User: Which surface of the bacterial UPF0033 domain-containing protein does this nanobody cover?

Target: MAEIKPDVIRDCKGMSCPLPVLHTKKAIDKMEVGQILKMETLDPASWGDLQAWVQRTGNEMVDMKREEGGVHIYYIKKLR

Starting nanobody: QWQLVESGGGLVQAGGSLRLSCTASGFTSELDAMGWYRQTAGNEREWVAFIDSFGFSSYADSVKGRFTISRDNAKNTVYLQMNSLKPEDTAVYYCAAYLWASYDSDEVNVYWGQGTPVTVSS

Structure prediction before any mutation:
Amino acid sequence: MAEIKPDVIRDCKGMSCPLPVLHTKKAIDKMEVGQILKMETLDPASWGDLQAWVQRTGNEMVDMKREEGGVHIYYIKKLR
Amino acid sequence: QWQLVESGGGLVQAGGSLRLSCTASGFTSELDAMGWYRQTAGNEREWVAFIDSFGFSSYADSVKGRFTISRDNAKNTVYLQMNSLKPEDTAVYYCAAYLWASYDSDEVNVYWGQGTPVTVSS
């Protein structure tokens, strides 16, 4: 069972590129190290962009999921 | 009063290059990101590229490998280098600036330049 309990949730399904990246950064900047952010997107760029952003910033992508309806879900752990 | 001043648009032959620039001034704080959109008649503005305050950049699939966004922080200026231009790149190109409404807000404000027309002839 890969039930991850996020500390912060952000719904970005109504946002176009590149807004989900900006919202991810904003949320992570306000979180404490060790906390997990759950992000939801529909836009085409975020699947690649959020992976690249997480890698560049030294944080961790704990899990990524593609669900029905084209929804992409990301669990990002703040490390830095 | 804030300004976004675009330049570099014009007429170019297919396969050619243009470099757009956009200089931001008069904003009360450091911009969180800048980017480029484009618009053809009868359509919504289409996102092209963005670059954040730390230099992370991203591109629409239709321009990857041909366009490069860059930023000169000393001049508060963003550039879009457009290579291998195609007639379908013809549009009015708009500079965009992104600024959070406040530190505690989840609302981002998007500010727009007046647009610079680009025409790519076949």

Model: A mostly helical face. Target P18, L19, V21 and L22 form a hydrophobic patch, bordered by basic K25, K26 and K30 and a helix bearing D49, W53 and R56. Numbering is sequential along each chain, with no antibody scheme. Every structure and change in binding here is predicted rather than measured.

User: The first design changes W to I at position 100, where the CDR3 tryptophan rests against target L22, H23 and K26. Is it expected to bind less well than the parent sequence, meaning the best so far?

Model: Yes, it is predicted to bind less well. Of those residues, isoleucine reaches only K26, and binder Y103 loses its backbone hydrogen bond to that lysine. The smaller side chain probably cannot span the site.

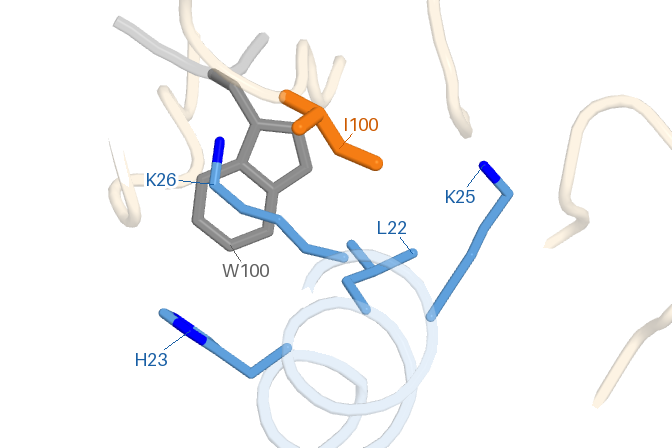
W to I at position 100, with the old side chain gray, the new one orange, and target L22, H23, K25 and K26 blue. Throughout, dashed lines are the polar contacts of just the one model drawn; the description keeps to bonds found in a majority of the models.

User: Evaluate F to D at position 54 with F to K at position 56. In CDR2, F54 touches target K25, while F56 covers target V21, A52, W53 and R56.

Model: This design probably underperforms the parent sequence. D54 forms a salt bridge with target K25, but K56 meets only target R56 and T57. Losing aromatic cover likely outweighs the new charge pair.

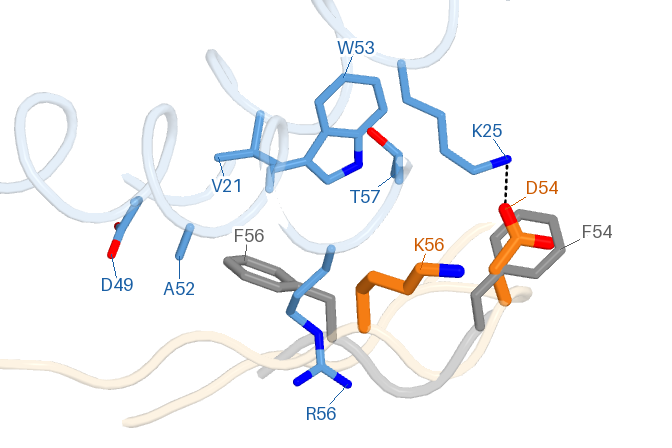
F to D at position 54 and F to K at position 56, near target V21, K25, W53 and R56.

User: Y98 in CDR3 lies across target P18, L19 and L22. Is Y to I at position 98 likely to strengthen binding?

Model: No, it probably weakens it. Isoleucine keeps only target L22, suggesting that hydrophobicity cannot replace the ring's reach.

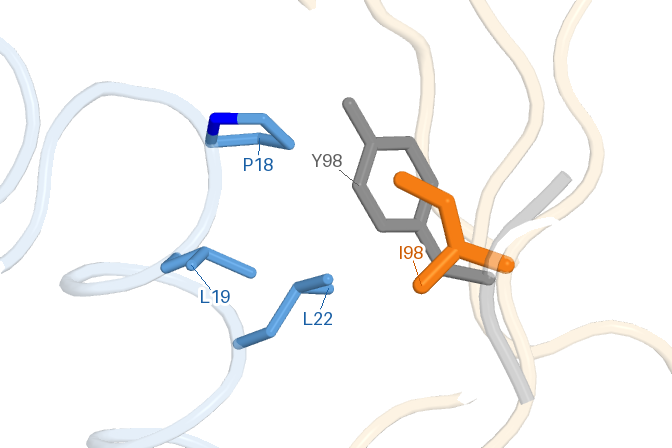
Y to I at position 98, beside target P18, L19 and L22.

User: In which direction does Y to S at position 98 push binding, together with D to Q at position 32, a CDR1 residue grazing target L22?

Model: Sharply downward, in the prediction. No reliable bound arrangement emerges, so contacts cannot explain it, though losing the ring plausibly contributes.

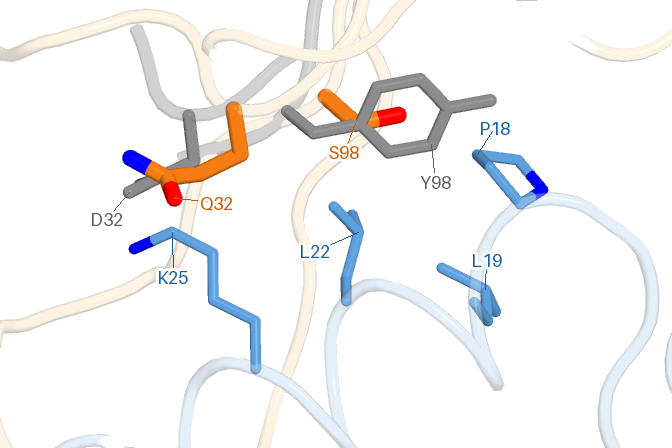
D to Q at position 32 and Y to S at position 98, with target P18, L19 and L22.

User: Is F to D at position 54 with W to F at position 100 a predicted improvement? The old rings meet target K25 and target L22, H23 and K26, respectively.

Model: Yes, an improvement, and both mutations carry forward. F100 keeps tryptophan's partners. Target K25 gains salt bridges from binder D52 and D54 and a hydrogen bond from binder S53, while D54 adds a backbone hydrogen bond to target R56. Complementing the lysine while preserving aromatic packing may explain it, but neither mutation is isolated.

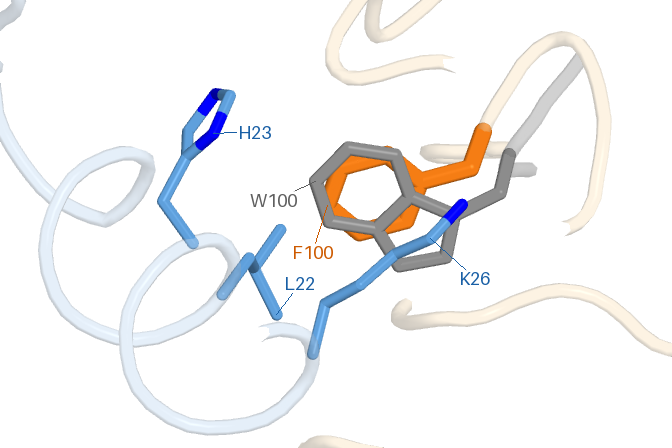
W to F at position 100, against target L22, H23 and K26.

User: S105 in CDR3 makes a backbone hydrogen bond to target K26. Which way does affinity move with S to I at position 105?

Model: Predicted affinity moves upward, and I105 joins the parent sequence. The backbone bond stays, and binder D106 gains salt bridges to target K26 and K30. Isoleucine may act indirectly by shaping the loop.

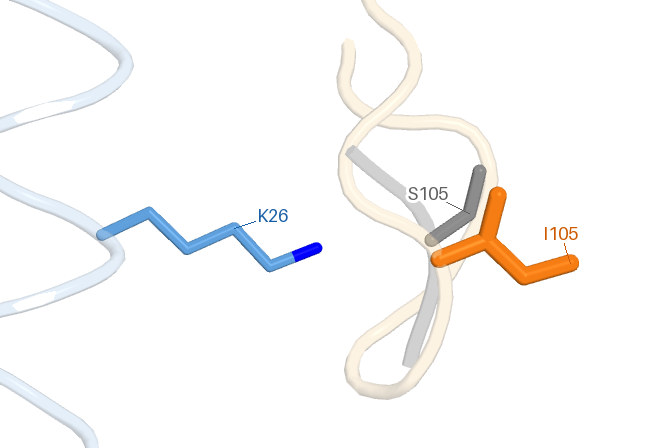
S to I at position 105, beside target K26.

User: D52 in CDR2 pairs with target K25. Is the design with D to W at position 52 expected to bind less well than the parent sequence?

Model: Yes, it is expected to bind far less well. Tryptophan contacts target V21, L22 and K25, but that lysine loses its bonds to binder positions 52, 53 and 54. The bulky ring probably disrupts this polar cluster.

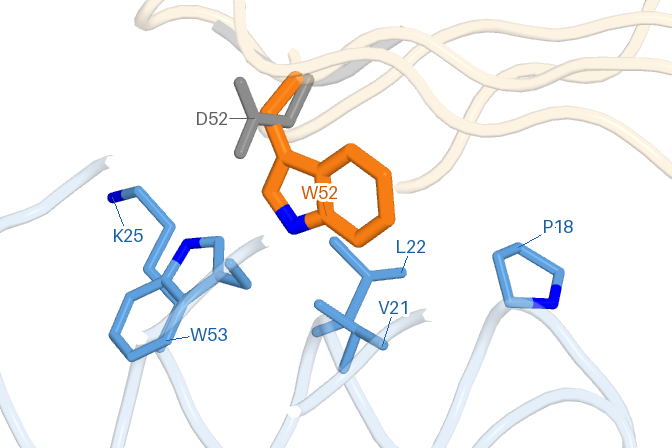
D to W at position 52, near target V21, L22 and K25.

User: Evaluate D to E at position 104, where CDR3 only brushes target K26 and K30.

Model: It probably matches the parent sequence, which stays unchanged. Glutamate just skims target K30, and keeping the charge at a peripheral site likely disturbs little.

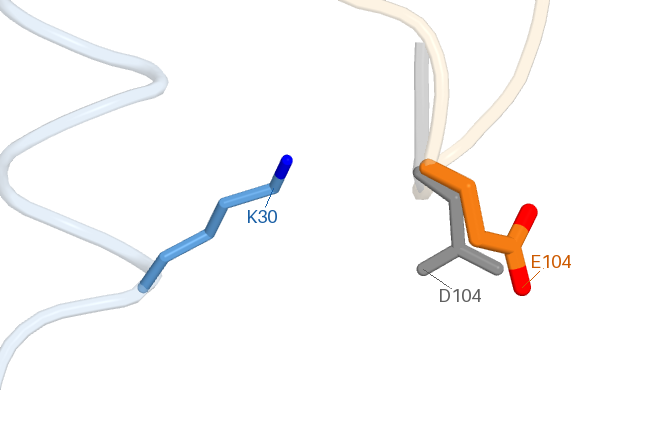
D to E at position 104, near target K30.

User: In CDR2, S53 hydrogen-bonds to target K25 and S58 to target D49. Is S to W at position 53 with S to Y at position 58 likely to strengthen binding?

Model: No, it probably weakens it greatly. The tryptophan hardly reaches target K25, and the tyrosine leans on target V21 and D49. Both hydrogen bonds vanish, as does binder D52's salt bridge, so the added bulk seems a poor trade.

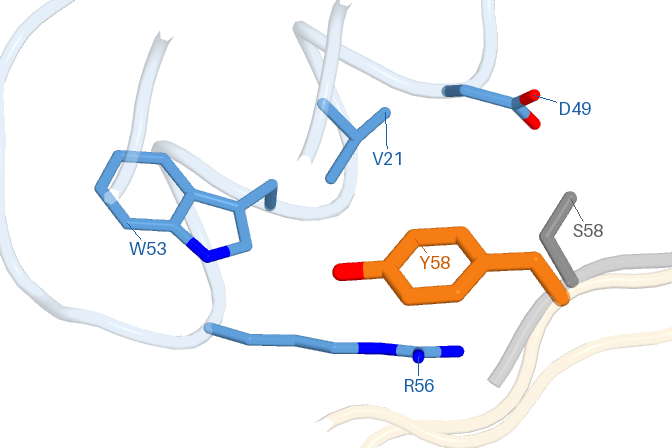
S to Y at position 58, beside target V21 and D49.

User: Binder D32 grazes target L22, while Y103 in CDR3 rests on target K30 and makes backbone hydrogen bonds to it and K26. Where do D to I at position 32 and Y to D at position 103 push binding?

Model: Far downward, as modelled. I32 settles against target L22, but D103 scarcely meets either lysine, and binder D106 loses its bridge to target K26. A complementary charge apparently cannot replace the loop's hold, although either mutation could contribute.

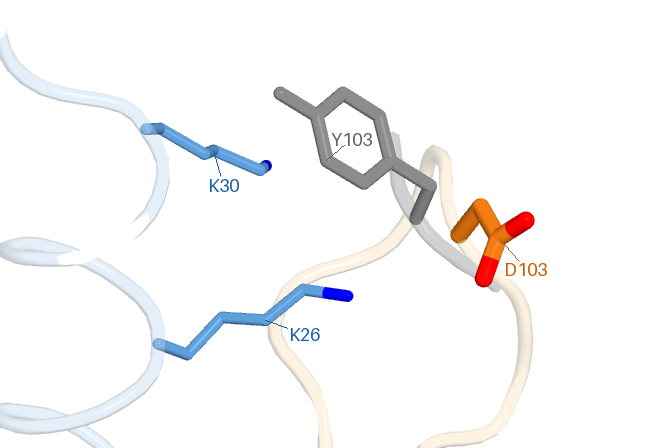
Y to D at position 103, with target K26 and K30.

User: In CDR2, F50 covers target P18, V21 and L22, and D52 pairs with target K25. Is F to Y at position 50 with D to I at position 52 predicted to improve on the parent sequence?

Model: Yes, an improvement is predicted, and both are kept. Y50 contacts target C17 and P18 and hydrogen-bonds to target D49, while I52 takes over at target L22. Binder D54 gains a hydrogen bond to target W53. Together these probably outweigh the lost polar bonds to target K25 and binder D106's lost bridge to target K30.

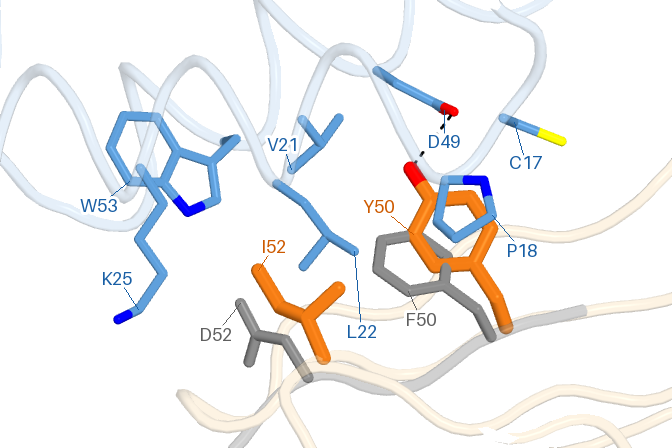
F to Y at position 50 and D to I at position 52, among target C17, P18, L22, K25 and D49.

User: Binder F56 now touches target V21, D49, A52, W53 and R56, and binder S58 hydrogen-bonds to that aspartate. Which way does affinity move with F to W at position 56 and S to H at position 58?

Model: Computed affinity falls steeply. W56 hydrogen-bonds to target D49 but leaves target V21, and H58 touches the aspartate without bonding. The larger pair probably fits this helix poorly.

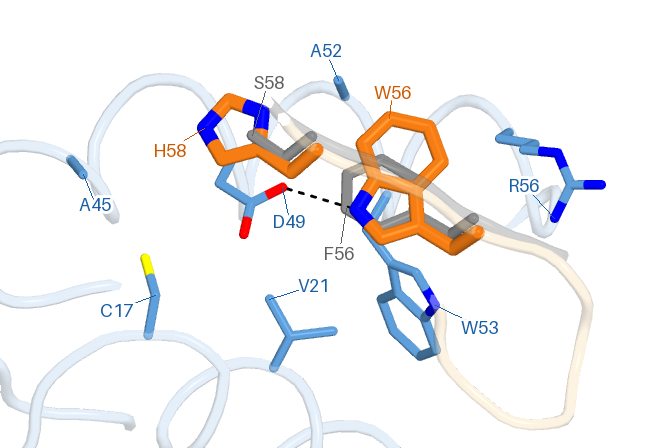
F to W at position 56 and S to H at position 58, near target V21, D49, W53 and R56.

User: Binder I52 contacts target L22, while D54 touches target K25 and bonds to target W53 and R56. Is the design with I to F at position 52 and D to Y at position 54 expected to bind less well?

Model: Yes, its predicted binding is weaker. F52 spreads over target P18, V21 and L22, but binder D32 loses contact with that leucine. Y54 keeps target K25 and W53 yet drops the backbone bond to R56. The added rings may crowd the site.

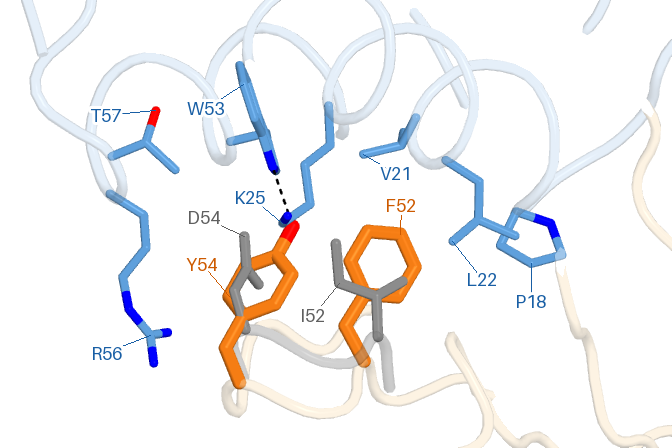
I to F at position 52 and D to Y at position 54, with target L22, K25, W53 and R56.

User: Evaluate G to Q at position 55 with Y to W at position 98. G55 in CDR2 skims target R56, and Y98 spans target P18, L19 and L22.

Model: It probably underperforms the parent sequence. Q55 remains peripheral, W98 misses target L19, and binder F56 slips off target V21. Ring shape or the loss of glycine's flexibility could be responsible.

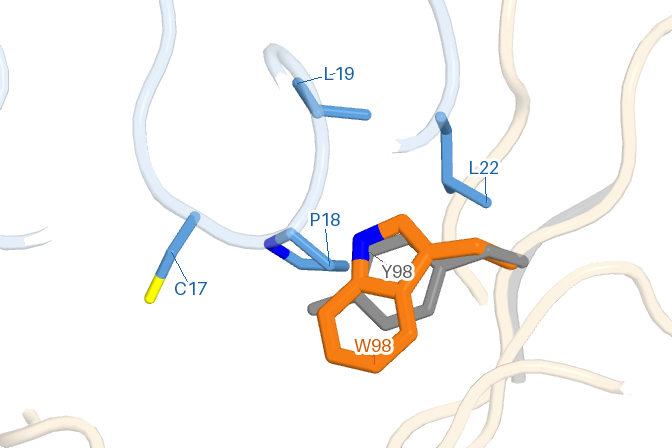
Y to W at position 98, beside target P18, L19 and L22.

User: Binder S53 now only brushes target K25, and Y103 still holds target K26 and K30. Is S to W at position 53 with Y to T at position 103 likely to strengthen binding?

Model: No, it probably weakens it. Tryptophan adds no real contact. Threonine keeps the backbone bonds but loses the packing against target K30, hinting that tyrosine's ring matters.

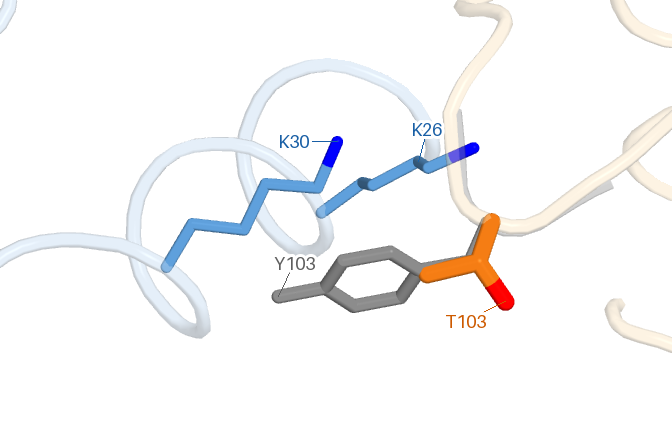
Y to T at position 103, near target K26 and K30.

User: In which direction do I to D at position 52 and D to E at position 104 push binding? I52 sits against target L22, and D104 grazes target K26 and K30.

Model: Downward, by prediction. D52 touches target K25 without a salt bridge, and E104 stays marginal. Binder Y50 shifts onto target V21 and L22, while binder D32 and A33 lose that leucine. Since E104 alone looks neutral in an earlier parent sequence, losing isoleucine is the likelier cause.

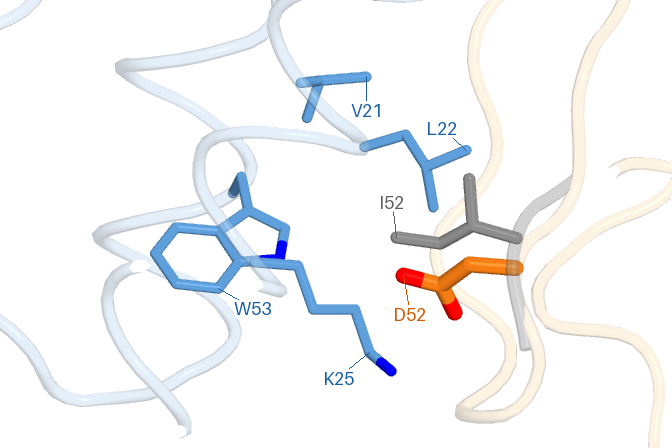
I to D at position 52, among target V21, L22, K25 and W53.

User: Which design is best overall?

Model: The one carrying Y50, I52, D54, F100 and I105, predicted to bind far better than the start, with a confidently modelled interface: QWQLVESGGGLVQAGGSLRLSCTASGFTSELDAMGWYRQTAGNEREWVAYIISDGFSSYADSVKGRFTISRDNAKNTVYLQMNSLKPEDTAVYYCAAYLFASYDIDEVNVYWGQGTPVTVSS

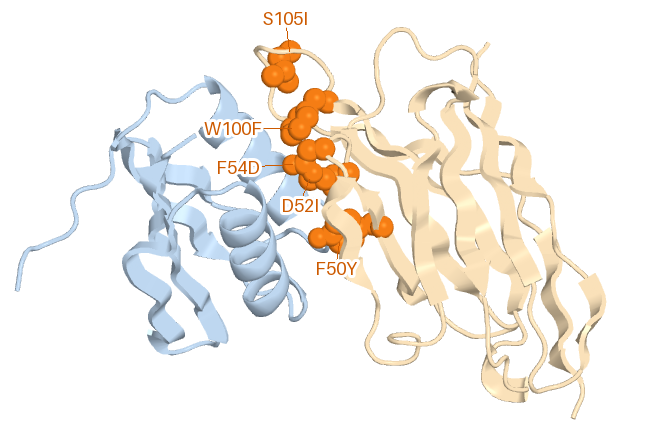
The whole final complex, with the target pale blue, the binder pale orange, and side chains that differ from the start as orange spheres.

User: What does this target want from a binder?

Model: The predictions favor well-fitted aromatics: binder Y98 and F100 around target L22, and F56 against target V21 and W53. They favor Y50 and small S58 hydrogen-bonding to target D49, aliphatic I52 alongside Y50, and D54 bonding to target W53 and R56. At target K26 and K30, they favor a CDR3 offering backbone hydrogen bonds, the Y103 ring, and I105 beside acidic D106.

They disfavor removing the rings at binder positions 56, 98, 100 and 103, enlarging those at 56 and 98, or adding bulky aromatics at 52, 53 and 58, though several of these cautions rest on paired mutations.